Q: What is the target?

A: A MurR/RpiR family transcriptional regulator from Rhizobium, possibly just one domain of it.

Q: The target sequence is: MDRKKAVAPEKSGCEASHIGQLKDMIVATNLRLPEQQERVARIALFDPDVVAFGTTASLAQRCMVAPSTVVCVANALGFATFKEFRHIFRQHLLAKGKVA

The starting antibody Fv, with each chain numbered sequentially, is: VH: DVQLQESGPSLVKPSQTLSLTCSVTGDSITRGFWSWIRKFPGNRLEYMGYVAYGDETFYNPSLKSRISITRDTSKNQYYLDLNSVTTEDTATYYCANISHGYWGQGTLVTVSA VL: DIVLTQSPATLSVTPGNSVSLSCRASQSVSSELHWYQQKSHESPRLLIKYASIRHSGIPSRFSGSGSGTDFTLSINSVETEDFGMYFCQQDLTDLDTFGGGTKLEIK

Predicted starting complex, target first:
């Protein structure tokens, strides 16, 4: 699969869907992204707080990439905006907090 | 091409519920954030809220519990219900997927006795 | 709420001249600021996203700059189709907010 045609993961409406979304992002980033975009995806998965409480600029700075690279990663994973991309990470953190 | 089209009444009486439908063609509403925005006389825009995947919603706190945004994925439509309207709710109402830059053409709703 | 204040409210310009439109946020929105055009009886059209990234299909005479609280939309060599309303919008938080708009009209 090429980057523009990478299938965004289908999402369910439950706790498992947040975990599945993270796993699907790992698969997509490891198989199809250029190194800079893969770095963004890896840092996001390693430290979800950086995305959940961040902006395009703050994530770009953390990953040492251009802000447009962050937008490109979100788009490649099937999110039209950074806000949509960030939302998945916020939902993931809420689900983990509820498990505690 | 993605198109959004608002439909519903153009006149609503005070204290009634304003109900609008957004019909979406060219994309599925199962993913993304599907929003309602209104433009008051004088051109002030107000974000009302969204419905998203899993029927998750966000509502503008200024609308408190008066607002409900729901969807029917089998019809590829989503809906606005705004309860207990007053003349201050007179506005042009837009449905939008702001994230993709897609907006409906807007529908004027007048609240008048 | 994050308040976006646009200035001027109205800007009269002769086609061929260049203009700058201002948007000021009441608190930092980082780069999460976007610009729209709306002509009479049309839906809003996304021009610039994330302060400076031109949306697909937008002519290069449109550009955006700024970060934090101060943002500028520039239109180089205004064309007759550019007249209409321009809004800034922020989506840093779940509650999006919009500027009051700048009306660009023919001088």
């Amino acid at each position: 699969m090429d980057r523009k045609k990478a299938v965004a993961p289908e999402k369910s409406g439950c706790e498992a869907s947040h975990i599945g979304q993270l796993k699907d992002m790992i698969v997509a980033t490891n198989l199809r992204l250029p190194e800079q975009q893969e770095r963004v995806a890896r840092i996001a998965l390693f430290d979800p707080d950086v995305v959940a409480f961040g902006t395009t600029a703050s994530l770009a700075q953390r990953c040492m990439v251009a802000p447009s690279t962050v937008v490109c990663v979100a788009n490649a994973l099937g999110f039209a905006t950074f806000k949509e991309f960030r939302h998945i990470f916020r939902q993931h953190l809420l689900a983990k907090g509820k498990v505690a | 091409d993605v198109q959004l089209q608002e439909s519903g009444p153009s006149l609503v009486k005070p204290s009634q519920t304003l109900s609008l439908t957004c019909s979406v063609t060219g994309d599925s509403i199962t993913r993304g954030f599907w929003s309602w925005i209104r433009k008051f006389p004088g051109n002030r825009l107000e974000y009302m809220g969204y419905v998203a995947y899993g029927d998750e919603t966000f509502y503008n706190p200024s609308l408190k519990s008066r607002i409900s945004i729901t969807r029917d994925t089998s019809k590829n439509q989503y809906y606005l219900d705004l309860n207990s309207v007053t003349t201050e709710d007179t506005a042009t109402y837009y449905c939008a997927n702001i994230s993709h830059g897609y907006w409906g053409q807007g529908t004027l709703v007048t609240v008048s006795a | 709420d994050i308040v976006l204040t646009q200035s001027p409210a109205t800007l009269s310009v002769t086609p061929g001249n260049s203009v700058s439109l201002s948007c000021r946020a009441s608190q930092s929105v980082s780069s999460e600021l976007h610009w729209y055009q709306q002509k009479s009886h049309e839906s809003p059209r996304l021009l610039i996203k994330y302060a400076s990234i031109r949306h697909s299909g937008i002519p290069s005479r449109f550009s955006g700059s700024g970060s934090g609280t101060d943002f500028t939309l520039s239109i180089n060599s205004v064309e007759t189709e550019d007249f209409g309303m321009y809004f800034c919008q922020q989506d840093l938080t779940d509650l999006d907010t919009f500027g009051g708009g700048t009306k660009l009209e023919i001088k």

Where is the site?

A: On a mostly helical surface spanning the target's Thr55 to Ala57, Ser68, Val71 and Ala80 to Gln91. All structures and binding outcomes here come from computation, and none is measured.

Q: In the first step, does light Leu92→Glu make the binder attach better?

A: No, it is predicted to attach far less well. Leu92 hydrogen-bonds to target Arg86 through its backbone, and the variant has no reliable pose. Glutamate keeps that backbone, so the side chain probably matters too, and a nearby arginine does not guarantee a salt bridge.

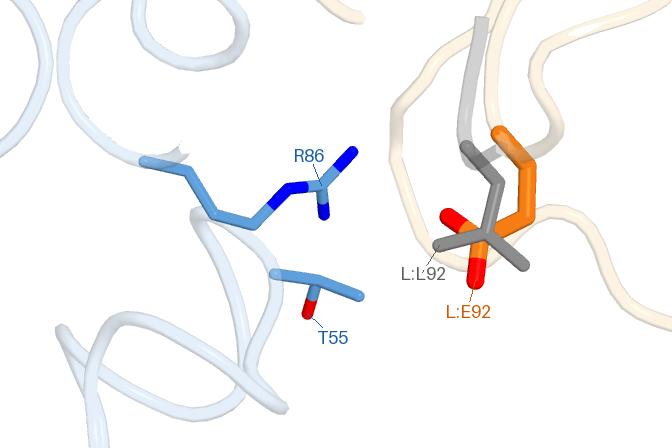
Light Leu92→Glu near target Thr55 and Arg86, with the old side chain gray, the new one orange and the target's residues blue. Here and below, any dashes link polar atoms that lie close in one sampled model; only those that persist from model to model count as bonds in the text.

Q: Does heavy Glu56→Lys/heavy Ser99→Asp/light Ser31→Asn damage binding?

A: It does; predicted binding suffers badly, and the pose becomes uncertain. Originally, Glu56 hydrogen-bonds to target His87 and Gln91, Ser99 rests against target Thr81, and Ser31 bonds to target Thr56 and the Ala57 backbone. Lysine cannot accept hydrogen bonds as glutamate does, but the blame cannot be divided among the three.

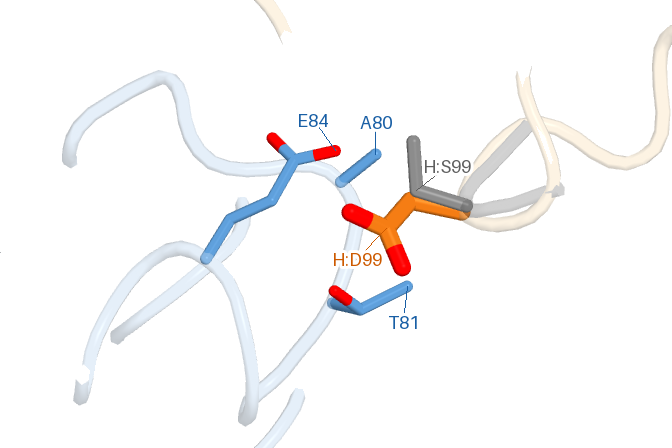
Heavy Ser99→Asp, laid onto the earlier pose, near target Ala80, Thr81 and Glu84.

Q: Would light Glu32→Val give a stronger or weaker binder?

A: Much weaker, by prediction, with no dependable pose. Glu32 lies against target Thr55 and Thr56, hydrogen-bonding to both the side chain and backbone of Thr56. Valine is shorter and nonpolar, so it probably leaves those groups unpartnered.

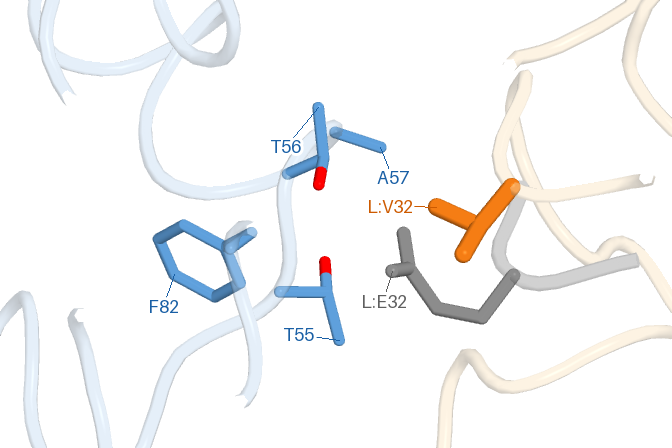
Light Glu32→Val near target Thr55, Thr56, Ala57 and Phe82.

Q: How does heavy Ser99→Glu fare against the best design so far?

A: It fares far worse in the model, which cannot place it confidently. The small serine fits against target Thr81. Glutamate may crowd that spot or be repelled by target Glu84.

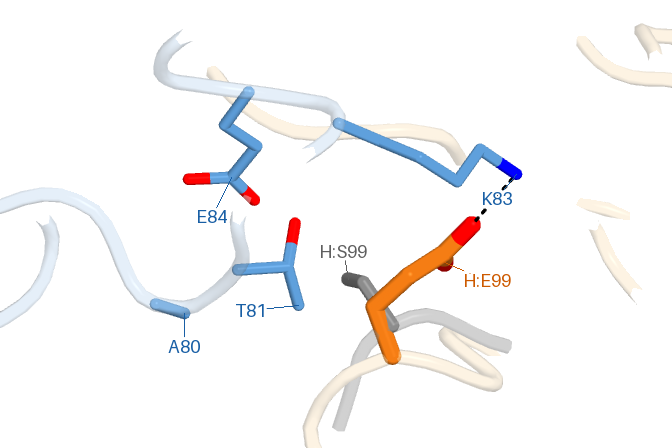
Heavy Ser99→Glu near target Ala80, Thr81, Lys83 and Glu84.

Q: Is heavy Asn97→Tyr a gain-of-binding variant?

A: Yes, it gains predicted binding and becomes the best design so far. Both asparagine and tyrosine only graze target Glu84, so this residue's contacts do not explain the gain.

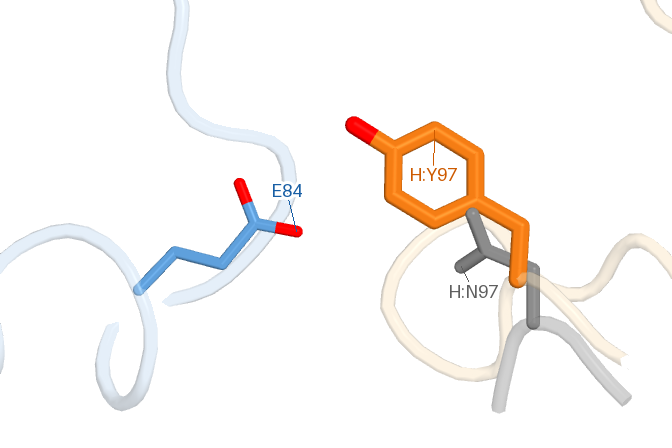
Heavy Asn97→Tyr beside target Glu84.

Q: Does heavy Tyr50→Phe/heavy Ser99→Asn/light Ser31→Pro undermine that design?

A: Yes, predicted binding falls sharply and no clear pose emerges. Heavy Tyr50 only brushes target His87, but Ser99 now sits against target Ala80 and Thr81 and hydrogen-bonds to Glu84, while Ser31 bonds to the target's Ala57 backbone. Asparagine's bulk or proline's lack of a hydrogen-bond donor could be responsible, though neither is isolated.

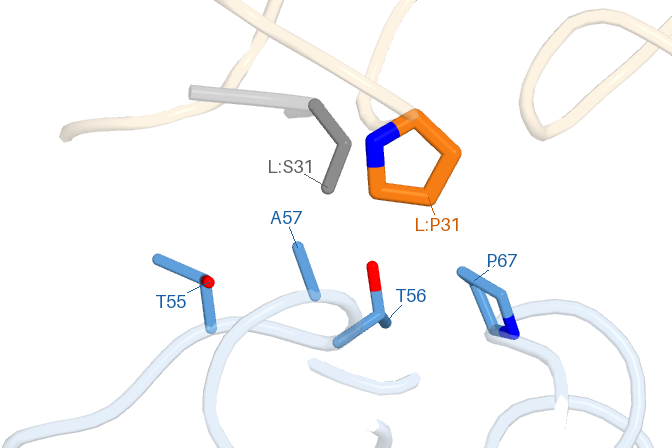
Light Ser31→Pro near target Thr55, Thr56, Ala57 and Pro67.

Q: Does the binder attach better after heavy Tyr97→Leu/light Ser30→Phe/light Leu92→Met?

A: No, it is expected to attach far less well, and its placement is unresolved. Tyr97 has little direct contact, and Leu92 bonds to target Arg86 by its backbone. Ser30 nestles against target Thr55 and hydrogen-bonds to it. Phenylalanine lacks the hydroxyl, making it one suspect among three.

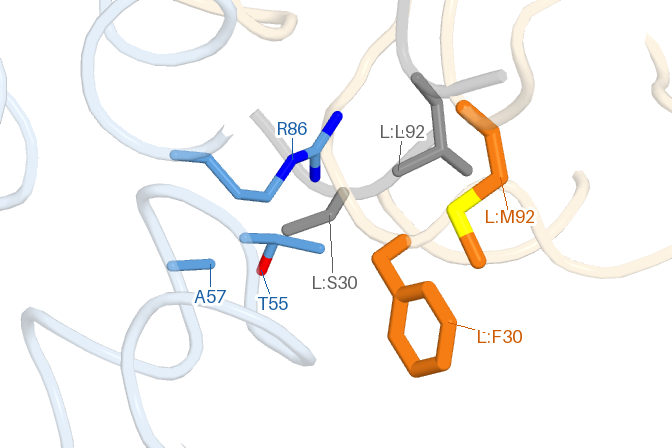
Light Ser30→Phe/Leu92→Met near target Thr55, Ala57 and Arg86.

Q: Does light Ile53→Leu harm binding?

A: It doesn't; computed binding is stable. Both residues lean on target Ser68, which suggests that similar hydrophobic bulk serves equally well. The best design so far keeps isoleucine.

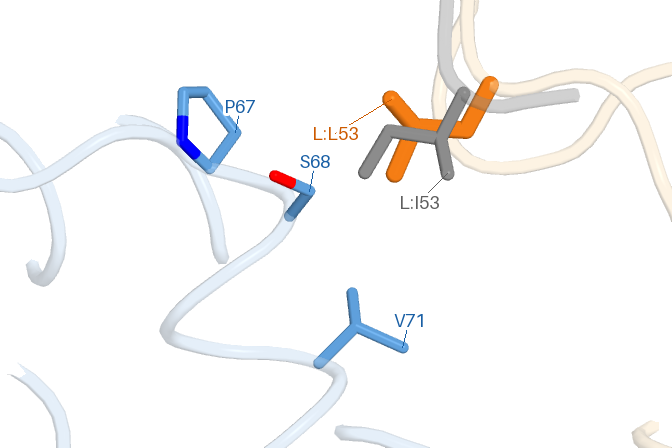
Light Ile53→Leu near target Pro67, Ser68 and Val71.

Q: Would heavy Tyr53→Asn/light Ser30→Glu/light Leu92→Trp be stronger or weaker?

A: Far weaker in the prediction, without a trustworthy pose. The mutations remove Tyr53's ring from target His18, replace Ser30's hydroxyl at target Thr55 with a charge, and add bulk near target Arg86. Any of these could contribute.

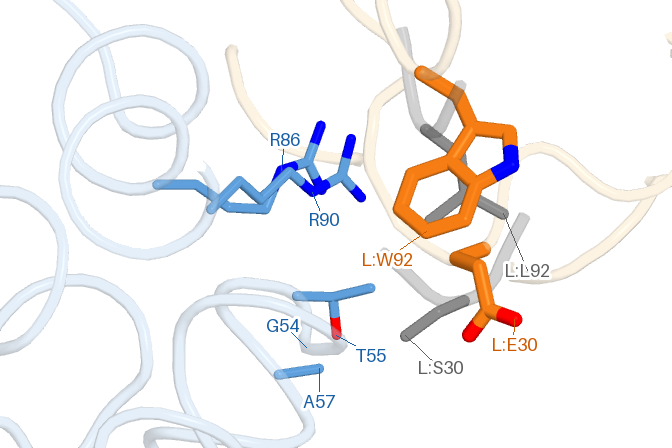
Light Ser30→Glu/Leu92→Trp near target Gly54, Thr55, Ala57, Arg86 and Arg90.

Q: How does heavy Ser99→Met/light Ser30→Lys/light Leu92→Pro compare with the best design so far?

A: It is predicted to fare much worse, with no settled pose. The serines that bond to target Glu84 and Thr55 both become long side chains, and proline constrains the backbone that meets target Arg86. Their effects cannot be separated.

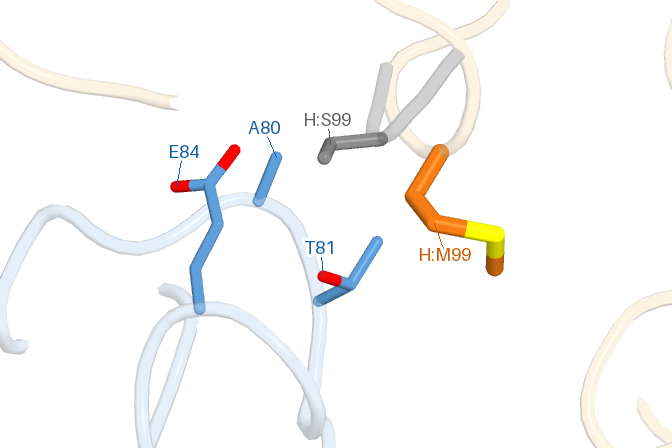
Heavy Ser99→Met, laid onto the earlier pose, near target Ala80, Thr81 and Glu84.

Q: Does light Ser30→Leu count as a gain of binding?

A: No, it loses a great deal of predicted binding, and the pose is doubtful. This step isolates position 30, and leucine cannot make serine's hydrogen bond to target Thr55. Since the variants carrying phenylalanine, glutamate and lysine also do poorly, the spot seems to need something small and polar.

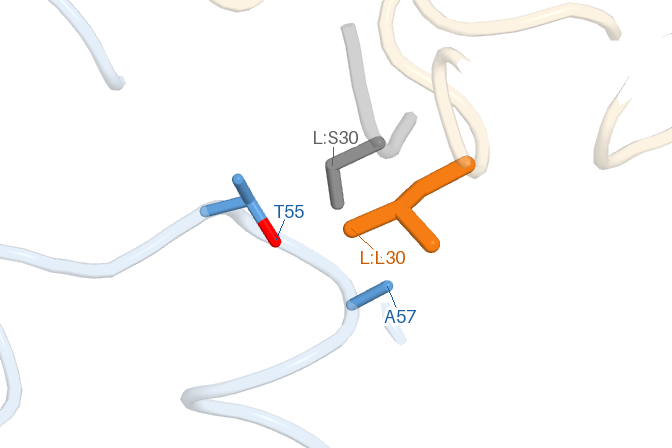
Light Ser30→Leu near target Thr55 and Ala57.

Q: Does heavy Tyr53→Leu/Gly54→Lys/Tyr97→Arg undermine the best design so far?

A: No, it builds on it, improving predicted binding, and all three mutations carry forward. Where Tyr97 grazes target Glu84, Arg97 forms a salt bridge with it and also lies against target Ala80. Tyr53's contact with target His18 goes, while Leu53 and Lys54 just brush target Glu15, which Gly54 does not steadily reach.

The pose shifts, and heavy Phe33 gains a backbone hydrogen bond to Glu84 as heavy Ser99 loses its bond there. The charge pairing plausibly helps, but no variant isolates it.

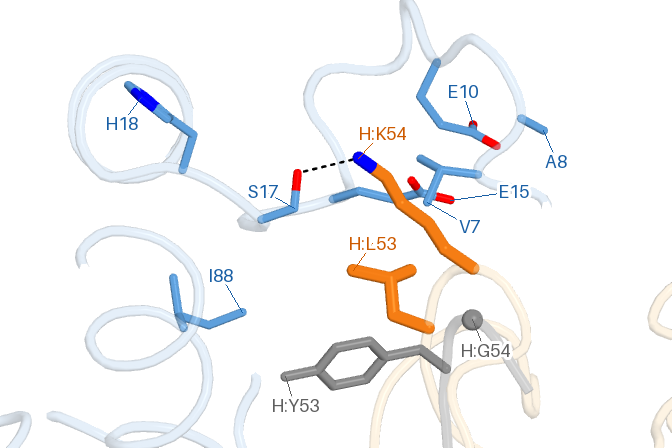
Heavy Tyr53→Leu/Gly54→Lys near target residues including Glu10, Glu15, His18 and Ile88.

Q: Does heavy Phe33→Ile/heavy Lys54→Gly/light Ile53→Glu make it attach better?

A: No, it attaches less well in the model. Ile33 keeps phenylalanine's contacts with target Lys83, Glu84 and His87. Gly54 gives up the faint touch on target Glu15, and Glu53 only skims target Ser68 and Val71, where isoleucine sits snugly on Ser68.

As the pose moves, heavy Tyr50 takes over from heavy Glu56 in packing on His87, heavy Leu53's backbone bonds to target Gln91, and heavy Arg97 presses on Glu84. Looser packing at light position 53 may contribute, but the cause is unclear.

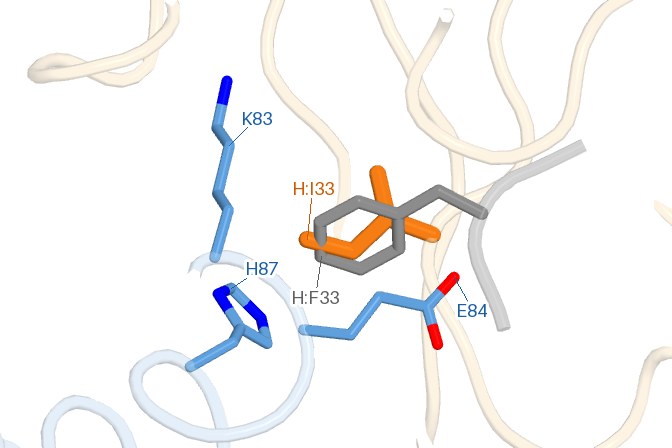
Heavy Phe33→Ile near target Lys83, Glu84 and His87.

Q: Does light Asp94→Arg damage binding?

A: It does; predicted binding drops steeply. Asp94's backbone hydrogen-bonds to target Lys83, whereas Arg94 meets target Lys96, Gly97 and Lys98 in a shifted pose. Heavy Glu56 loses its packing on target His87 and its bond to Gln91, and light Glu32 loses a bond to target Thr56. A positive charge near Lys83 and Arg86 may push the binder out of place.

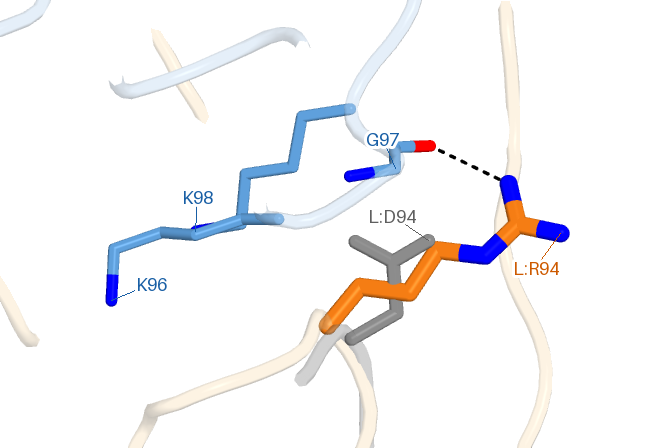
Light Asp94→Arg near target Lys96, Gly97 and Lys98, with the old binder laid onto the new pose.

Q: Is heavy Phe33→Pro stronger or weaker?

A: Much weaker, as modelled, with no convincing pose. Phe33 covers target Lys83, Glu84 and His87, and its backbone bonds to Glu84. Proline offers less surface, has no backbone NH and may distort the loop.

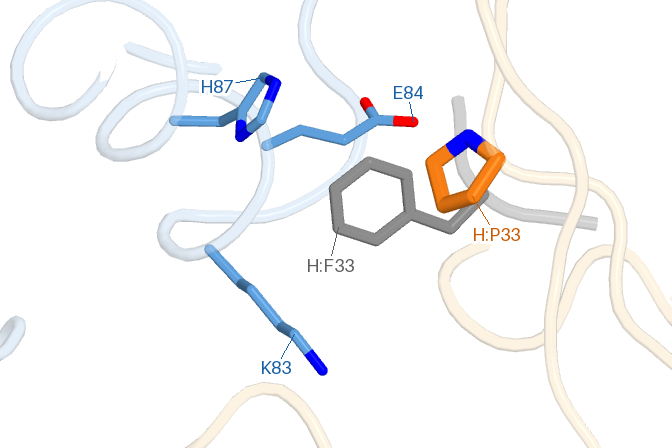
Heavy Phe33→Pro near target Lys83, Glu84 and His87.

Q: How does heavy Phe33→Trp fare against the best design so far?

A: About equally in predicted binding, so phenylalanine stays. Tryptophan covers the same three target residues without the backbone bond to Glu84. Meanwhile, heavy Gly32's backbone bonds to target Glu15, and light Asp94 forms a salt bridge with target Arg90. These changes may offset one another.

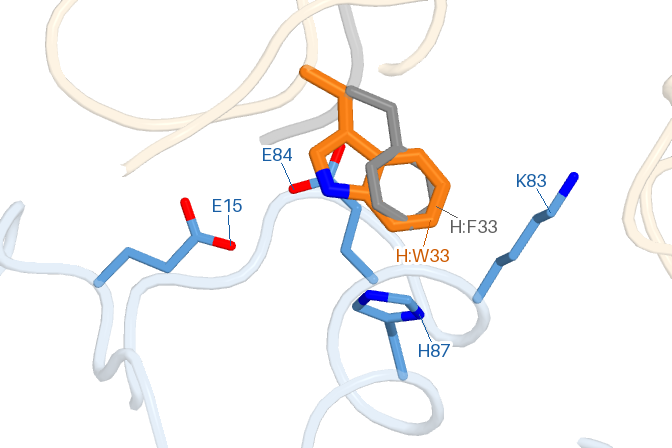
Heavy Phe33→Trp near target Glu15, Lys83, Glu84 and His87.

Q: Which design is best overall?

A: The one carrying heavy Tyr53→Leu/Gly54→Lys/Asn97→Arg relative to the start. It is predicted to bind far better than the starting design, with moderate confidence in the interface.

Its sequence is: VH: DVQLQESGPSLVKPSQTLSLTCSVTGDSITRGFWSWIRKFPGNRLEYMGYVALKDETFYNPSLKSRISITRDTSKNQYYLDLNSVTTEDTATYYCARISHGYWGQGTLVTVSA VL: DIVLTQSPATLSVTPGNSVSLSCRASQSVSSELHWYQQKSHESPRLLIKYASIRHSGIPSRFSGSGSGTDFTLSINSVETEDFGMYFCQQDLTDLDTFGGGTKLEIK

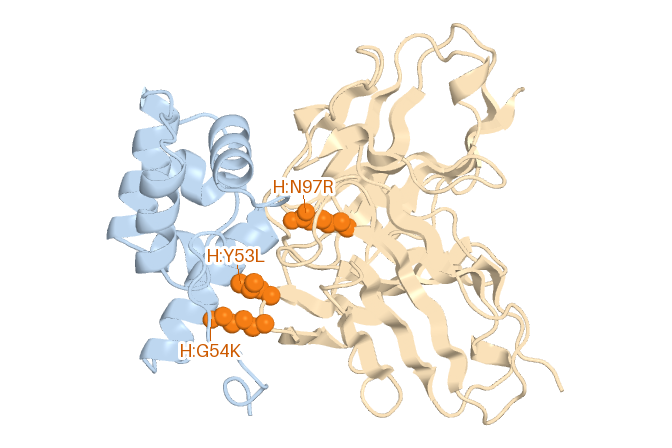
The whole final complex, with the target pale blue, the binder pale orange and the side chains that differ from the start as orange spheres.

Q: What does this target want from a binder?

A: Around target Thr55 to Ala57, the predictions favor hydrogen-bonding partners: light Ser30 and Glu32, and probably Ser31. Light Tyr50 lies across target Thr56, Val71 and Phe82, and either isoleucine or leucine suits light position 53 at target Ser68.

Along the target's Ala80 to Gln91, they favor complementary charges, with heavy Arg97 at Glu84, and light Asp91, Asp94 and Asp96 around Lys83. They also favor a large hydrophobic side chain at heavy position 33 and a small one at heavy 99. Heavy Glu56 supplies hydrogen bonds to target His87 and Gln91, and the backbone of light residues 92 to 94 holds target Arg86 and Lys83.

The predictions argue against nonpolar replacements at light 30 or 32, glutamate at light 92 or heavy 99, arginine at light 94, and proline at heavy 33.